The binder covered two neighbouring parts of its target, a DUF6527 family protein from Microbacteriaceae: a patch of strands and loops bearing exposed aromatic side chains, and a long stretch, mostly loop, near the C terminus.

Target sequence: MTASHLRPQFVELIPAQLAEGVLYISTQYKTAVHLCPCGCGNRSVTPISPAQWALKWDGAEVSLWPSVGNWGFPCKSHYVIRDGRVHWASRWTEAQIERGAQRDRADRQSYYRAVRRPAEPDASGWRRHLPGFLRTAARAIRSHPDDS

Starting minibinder, 93 residues: SLEKALEEVLKAMEEIIEEAKGKKPLEIVKLLRPFNKKFRKKENGVEYLANSYFRKVGDKIGIALKVKLIDEKGKTITILLDFNKREIYVKEN

Predicted starting complex, target first:
């Protein structure tokens, strides 16, 4: 049975037995692992890349970049995981995949520049906000006491 | 308003920075789950979009939280929380 959606599960250790339709993410092992969504039962492994940010999480769904190519599997599956959905590469041209990757790379480059701590309020359009913990924290708690 | 939404996000991020001190990467990920859910909404004409990013940095994993605020006119503010440096950055488009 092919899977069209991969549910993220953050774990300390990747389990020995993987469930279909689950994308396991271990920040300790710096990897994400899932069963191939074609149904073949093979394990696809995506290392978290220091240069490219292999994983984006919006709190509900995960995207992996770049595409997953399981060329060593008999099924030779190739797909993109975007917002939890499996998008098979047979529907995408190489140009479409490359343009998406370039967009995601630019987004990660913006993050990378911000992480390098601009010396001043800043030529890239980013400005640093210094936390004012004692005064600000007391006010924030009253506004949005939510997390069901 | 966009300015009130920004204040809300900054206060929440400051609390997360303090709570994240001394925690392992997975524990920080767990702290992010309620925050991302809290800021996956549209309220008072402002849309809140939160994403977490993970990458390897030497022997460590780099963790960041990005929140984009969009008002009804399409004006945006982007806020980036860097867990490695414990700093918050703000950009207006």
């Amino acid at each position: 049975m092919t899977a069209s959606h991969l549910r993220p599960q953050f774990v300390e250790l990747i389990p020995a037995q993987l469930a279909e339709g689950v994308l396991y993410i271990s920040t300790q092992y710096k990897t994400a692992v899932h069963l191939c969504p074609c149904g073949c039962g093979n394990r696809s492994v995506t290392p978290i890349s220091p240069a490219q940010w292999a994983l984006k999480w919006d709190g509900a769904e995960v995207s992996l970049w770049p595409s997953v190519g399981n060329w060593g599997f008999p099924c030779k599956s190739h797909y993109v995981i975007r917002d939890g959905r499996v998008h098979w590469a047979s529907r995408w041209t190489e140009a479409q995949i490359e343009r998406g990757a370039q967009r995601d790379r630019a987004d990660r480059q913006s993050y990378y520049r911000a992480v390098r701590r601009p010396a001043e309020p800043d030529a890239s359009g980013w400005r640093r906000h210094l936390p004012g913990f004692l005064r600000t924290a007391a006010r924030a708690i009253r506004s949005h006491p939510d997390d069901s | 308003s966009l300015e009130k939404a920004l204040e809300e996000v900054l206060k929440a991020m400051e609390e997360i920075i303090e709570e994240a001190k001394g925690k392992k990467p997975l524990e920080i990920v767990k702290l992010l789950r309620p925050f991302n859910k809290k800021f996956r909404k549209k309220e008072n004409g402002v849309e809140y979009l939160a994403n977490s990013y993970f990458r390897k940095v030497g022997d460590k994993i780099g963790i960041a939280l990005k929140v984009k605020l969009i008002d009804e006119k399409g004006k945006t503010i982007t806020i980036l929380l860097d867990f490695n440096k414990r700093e918050i950055y703000v950009k207006e488009n």

All structures and outcomes here were computed, and none was measured in an assay. At the start, the binder's second strand paired with the target backbone at W57, and its second helix lay over target F10 and W57. Its fifth strand paired with target R127 and H129, with the first helix alongside. Each binder mutant was made from, and compared with, the parent sequence, meaning the best design up to that point.

The first mutant was E14L/I61V. Binder E14, in the first helix, had hydrogen-bonded to target H129 and the G132 backbone, while I61, in the third strand, had touched target I48. The substitutions greatly reduced predicted affinity, and the model found no reliable placement for the binder. Leucine cannot make the glutamate's hydrogen bonds, which may have contributed.

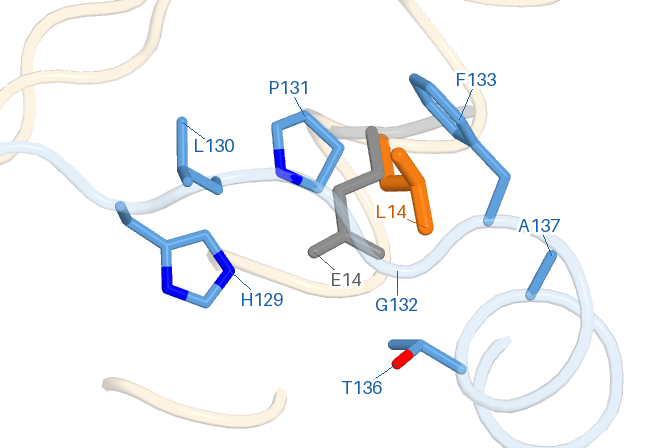
E14L beside target H129, P131 and G132, with the old side chain gray, the new one orange and target residues blue. Here and below, any dashes link polar atoms that lie close in one sampled model; only those that persist from model to model count as bonds in the text.

E14T/K38Q changed the same glutamate, along with a second-helix lysine that had no lasting target contact. I'd call this pair a heavy loser for predicted binding. No dependable pose emerged. Threonine is polar, but it may have been too short, or lacked the charge, to stand in for glutamate.

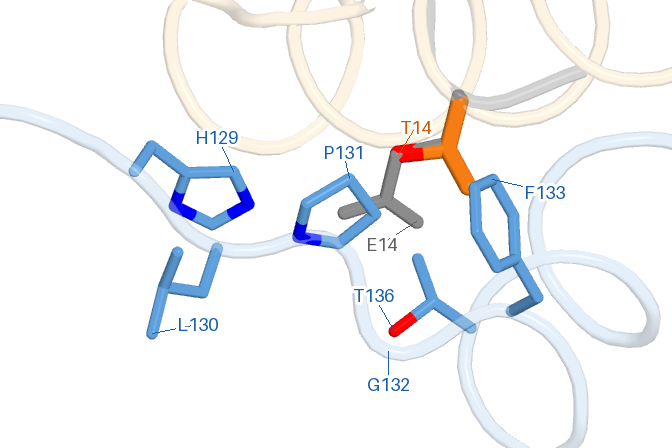
E14T near target H129, P131 and G132.

E87I/Y89F altered the fifth strand, where E87 had formed salt bridges with target R117 and R128, and Y89 had rested on target R117, P118, W126 and R128. The predicted change in binding was a large decrease. The pose was uncertain, and although removing two polar groups beside arginines was a plausible cost, neither mutation could be blamed alone.

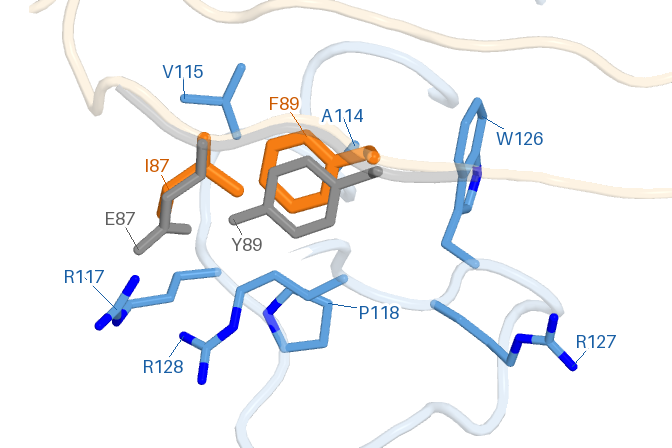
E87I/Y89F among target R117, W126 and R128.

In L10I/D59H/I63Q, binder L10 had touched target H129, loop residue D59 had hydrogen-bonded through its backbone to target K30, and third-strand I63 had no steady partner. The variant brought no predicted gain or loss, and the parent sequence stayed. The pose shifted, but I10 and H59 kept the old contacts and Q63 gained none. Presumably one aliphatic residue could replace another, and the backbone bond did not need aspartate.

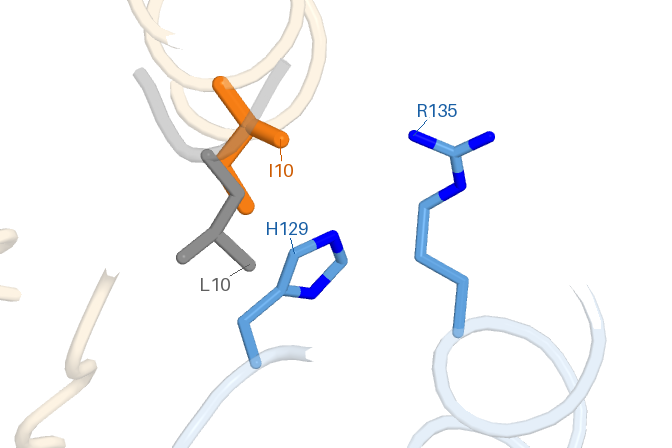
L10I with target H129 and R135.

L26F/K91Q involved both parts of the site. Binder L26, in the second helix, had lain against target F10, V11 and E12, and K91, in the fifth strand, against target G125 and W126. This variant probably bound far better, according to the prediction, and became the parent sequence. F26 covered the same residues as leucine, while Q91 kept its neighbours and added a hydrogen bond to the backbone of target S124. A broader aromatic surface against target F10 could explain the gain, as could the new bond.

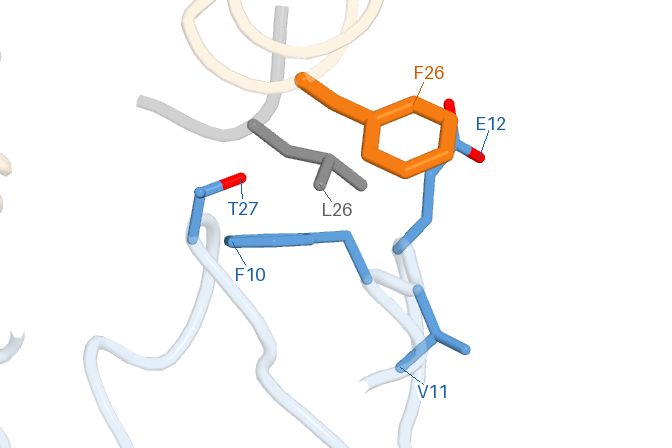
L26F against target F10, V11 and E12.

E14R/E15A replaced two first-helix glutamates. E14 had bonded to target H129 and touched P131 and L134, whereas E15 had no regular contact. With these mutations, the binder was predicted to grip the target far less well. It could not be placed reliably. Reversing the charge near an arginine-rich stretch of the target was a likely cost, consistent with the earlier losses when E14 was replaced.

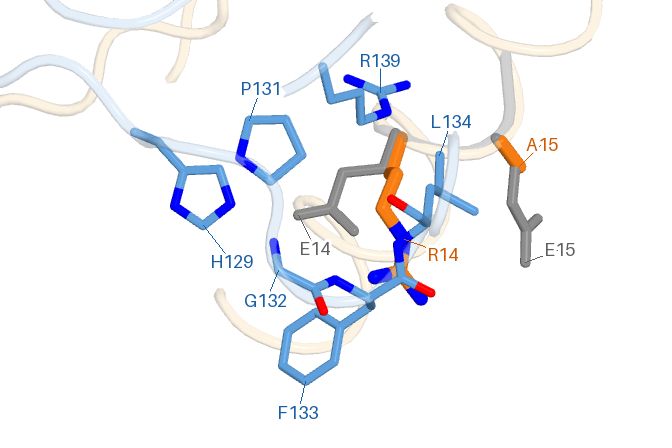
E14R/E15A near target H129, P131, L134 and R139.

F26Y/N36D/Y89R changed the ring on target F10, a second-helix asparagine on target D58 and G59, and the tyrosine on target W126 and R128. The substitutions sharply reduced computed affinity. With no trustworthy pose to inspect, repulsion was only a guess: the mutant put an acid near target D58 and a base near target R128.

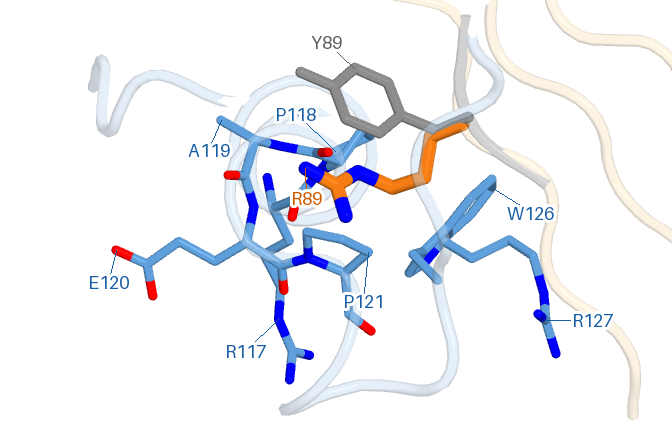
Y89R beside target R117, P121 and W126.

In S52A/Y89F/Q91L, second-strand S52 had paired its backbone with target W57, Y89 had touched target W126 and R128, and Q91 had bonded to target S124. I'd call this mutant a loser for predicted binding, by a wide margin. In a shifted pose, A52 still touched target W57 but lost the pairing, L91 lost its hydrogen bond, and F89 also reached target P121. New salt bridges elsewhere apparently did not compensate.

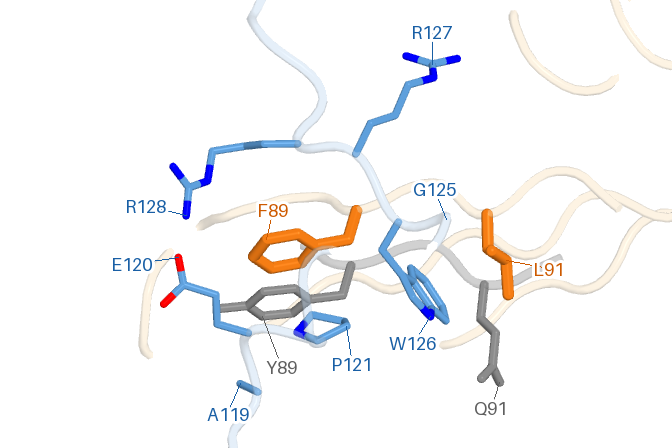
Y89F/Q91L around target P121, G125, W126 and R128.

R40E/F54N replaced a first-strand arginine beside target D58 and a second-strand phenylalanine nestled among target F10, L55 and W57. The computed change in binding was a steep decrease, with no credible pose. Asparagine probably left that hydrophobic patch poorly covered, and the new glutamate may have repelled target D58.

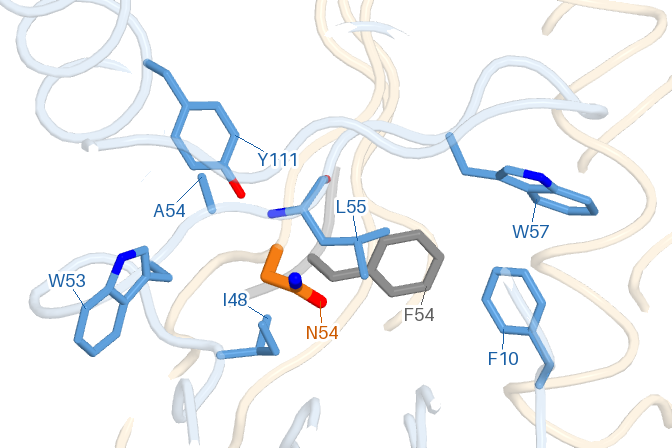
F54N among target F10, L55 and W57.

F26L/N36K/K56E restored the leucine facing target F10, changed the asparagine on target D58 and G59, and reversed the charge of a second-strand lysine touching target K30. The variant was one to drop, with far weaker predicted binding. Its placement was unresolved. Both new charges looked complementary to the target, so simple charge matching did not explain the result, though losing the F26 ring might have.

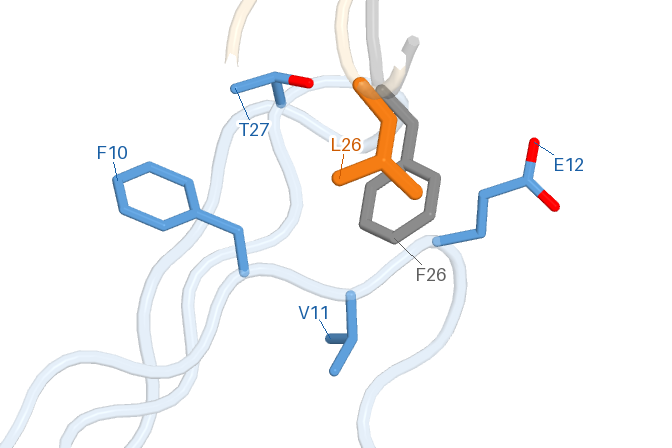
F26L next to target F10, V11 and E12.

In L32M/Y89F, second-helix L32 had touched target W57, and Y89 had lain on target W126 and R128. The variant probably bound about equally, by the prediction, and was not carried forward. The pose moved, leaving M32 just grazing target W57 and F89 grazing target H129. The tyrosine hydroxyl thus seemed dispensable, which cast suspicion on the mutations that had accompanied Y89F earlier.

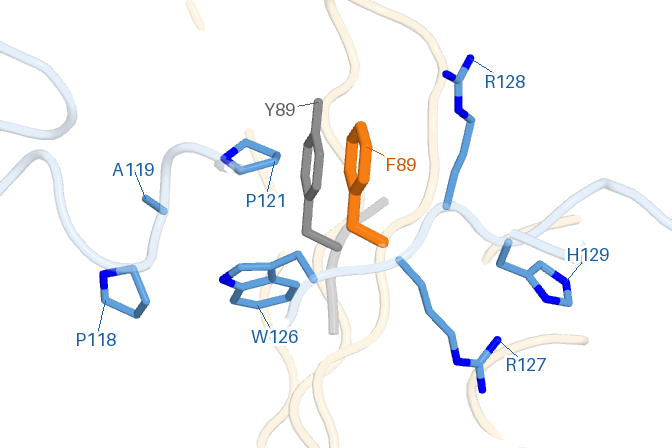
Y89F with target W126, R128 and H129.

F26Q/K56A exchanged the ring over target F10, V11 and E12 and shortened the lysine beside target K30. With this pair, the binder's modelled grip was much weaker. In a shifted pose, Q26 touched only target E12, and A56 sat against target S49 and P50. Uncovering the hydrophobic F10 and V11 side of that target patch was a likely cause.

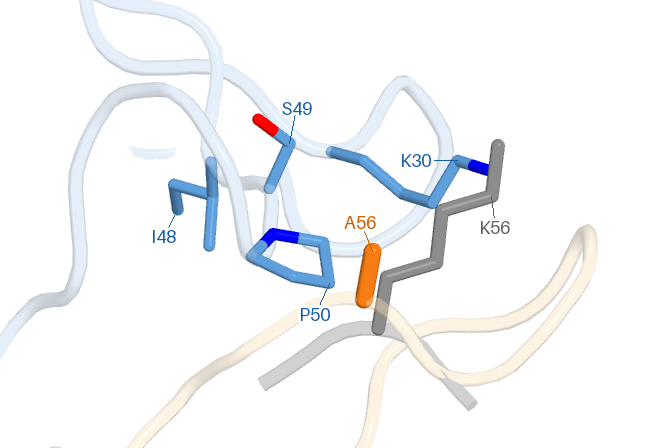
K56A near target K30, S49 and P50.

F54R/Q91N changed the phenylalanine among target F10, L55 and W57 and the glutamine bonded to target S124. The substitutions greatly lowered expected affinity, and no pose was convincing. A charged side chain probably suited the hydrophobic patch poorly, though shortening binder residue 91 may also have mattered.

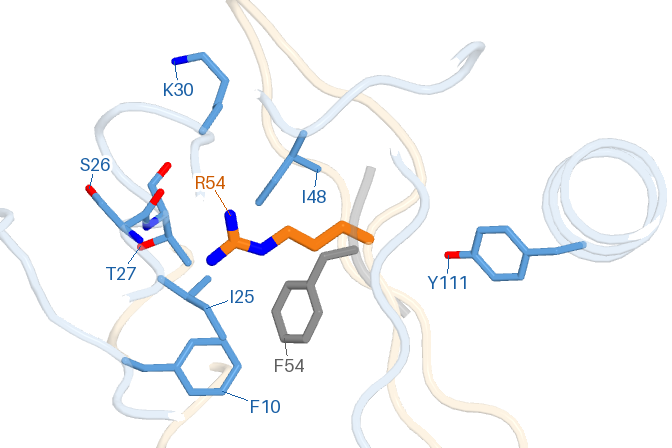
F54R beside target F10, T27, K30 and I48.

F54Y/I61Y added a hydroxyl to that same ring and enlarged the isoleucine touching target K30 and I48. I'd call it a substantial loser for computed binding. The binder found no settled position, perhaps because two tyrosines crowded a snug, largely nonpolar part of the interface.

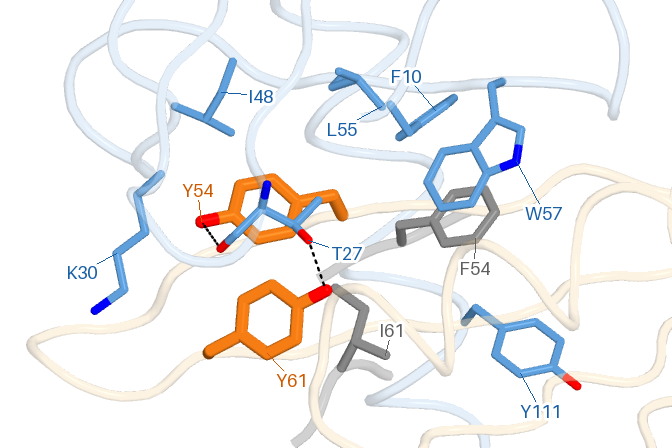
F54Y/I61Y among target F10, K30, I48, L55 and W57.

In N36F/E87K/V90E, binder N36 had touched target D58 and G59, E87 had formed a salt bridge with target R128, and V90 had paired its backbone with target R127. The predicted change in binding was an increase, and this mutant became the parent sequence. F36 kept the old contacts and added target W57, while E90 preserved the backbone pairing. As the pose shifted, binder E14 gained a salt bridge to target R135 and Q91 lost its bond to target S124. The added aromatic packing may have outweighed placing K87 near the like charge of target R128, but no mutation was tested alone.

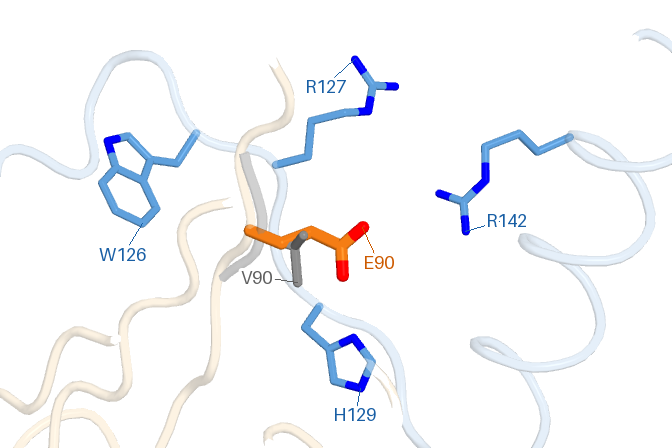
V90E alongside target W126, R127 and H129.

F54V/I63Q/E90M changed three strand residues. F54 had contacted target F10, L55 and W57 while pairing with the A54 and L55 backbone, I63 had brushed target W53, and E90 had paired with target R127. This variant was one to discard, as it was predicted to bind far worse. No reliable pose remained. Valine was probably too small to replace the ring, although the other mutations could have contributed.

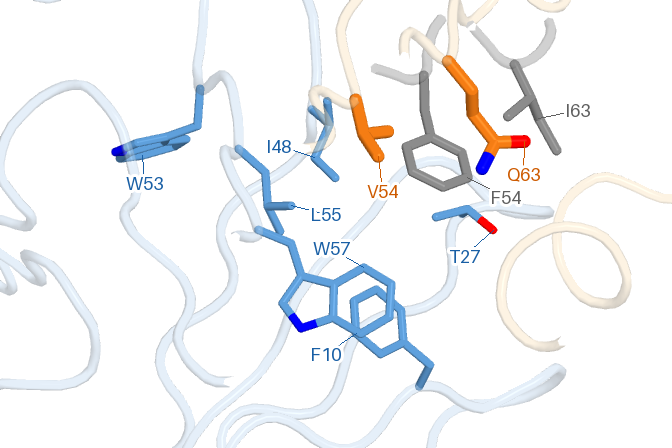
F54V/I63Q near target F10, W53, L55 and W57.

The best design overall carried L26F/N36F/E87K/V90E/K91Q. It had a confidently modelled interface and was predicted to bind far better than the start.

Final sequence: SLEKALEEVLKAMEEIIEEAKGKKPFEIVKLLRPFFKKFRKKENGVEYLANSYFRKVGDKIGIALKVKLIDEKGKTITILLDFNKRKIYEQEN

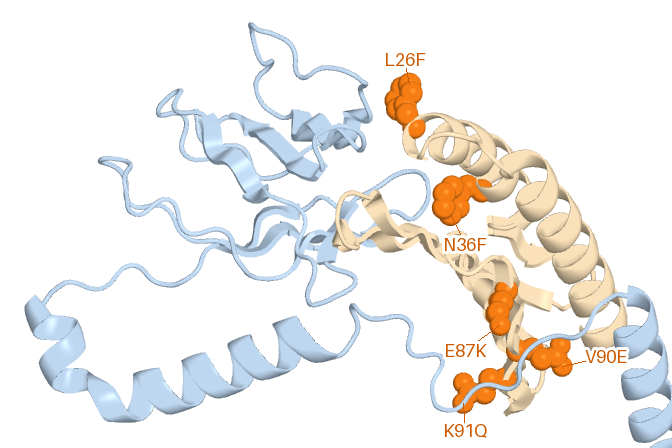
The whole final complex, with the target pale blue, the binder pale orange and side chains that differ from the start as orange spheres.

The predictions favored aromatic cover for the target's F10, L55 and W57 patch, supplied by phenylalanines at binder positions 26, 36 and 54. They also favored keeping glutamate at binder position 14, near target H129 and R135. Backbone pairing framed the interface, through binder residues 52 and 54 on one side and 88 and 90 on the other, with binder I61 on target I48, R40 on target D58 and an aromatic residue 89 near target W126.

Binder positions 10, 32, 59 and 63 tolerated the changes made in the neutral mutants, and the salt bridge from position 87 was not required. The changes to avoid were replacing binder E14, giving up either F26 or F54 (even for tyrosine), and putting a charge at position 36. Because every mutant combined mutations, these preferences were inferred from recurring patterns, best supported at binder positions 14, 26 and 54.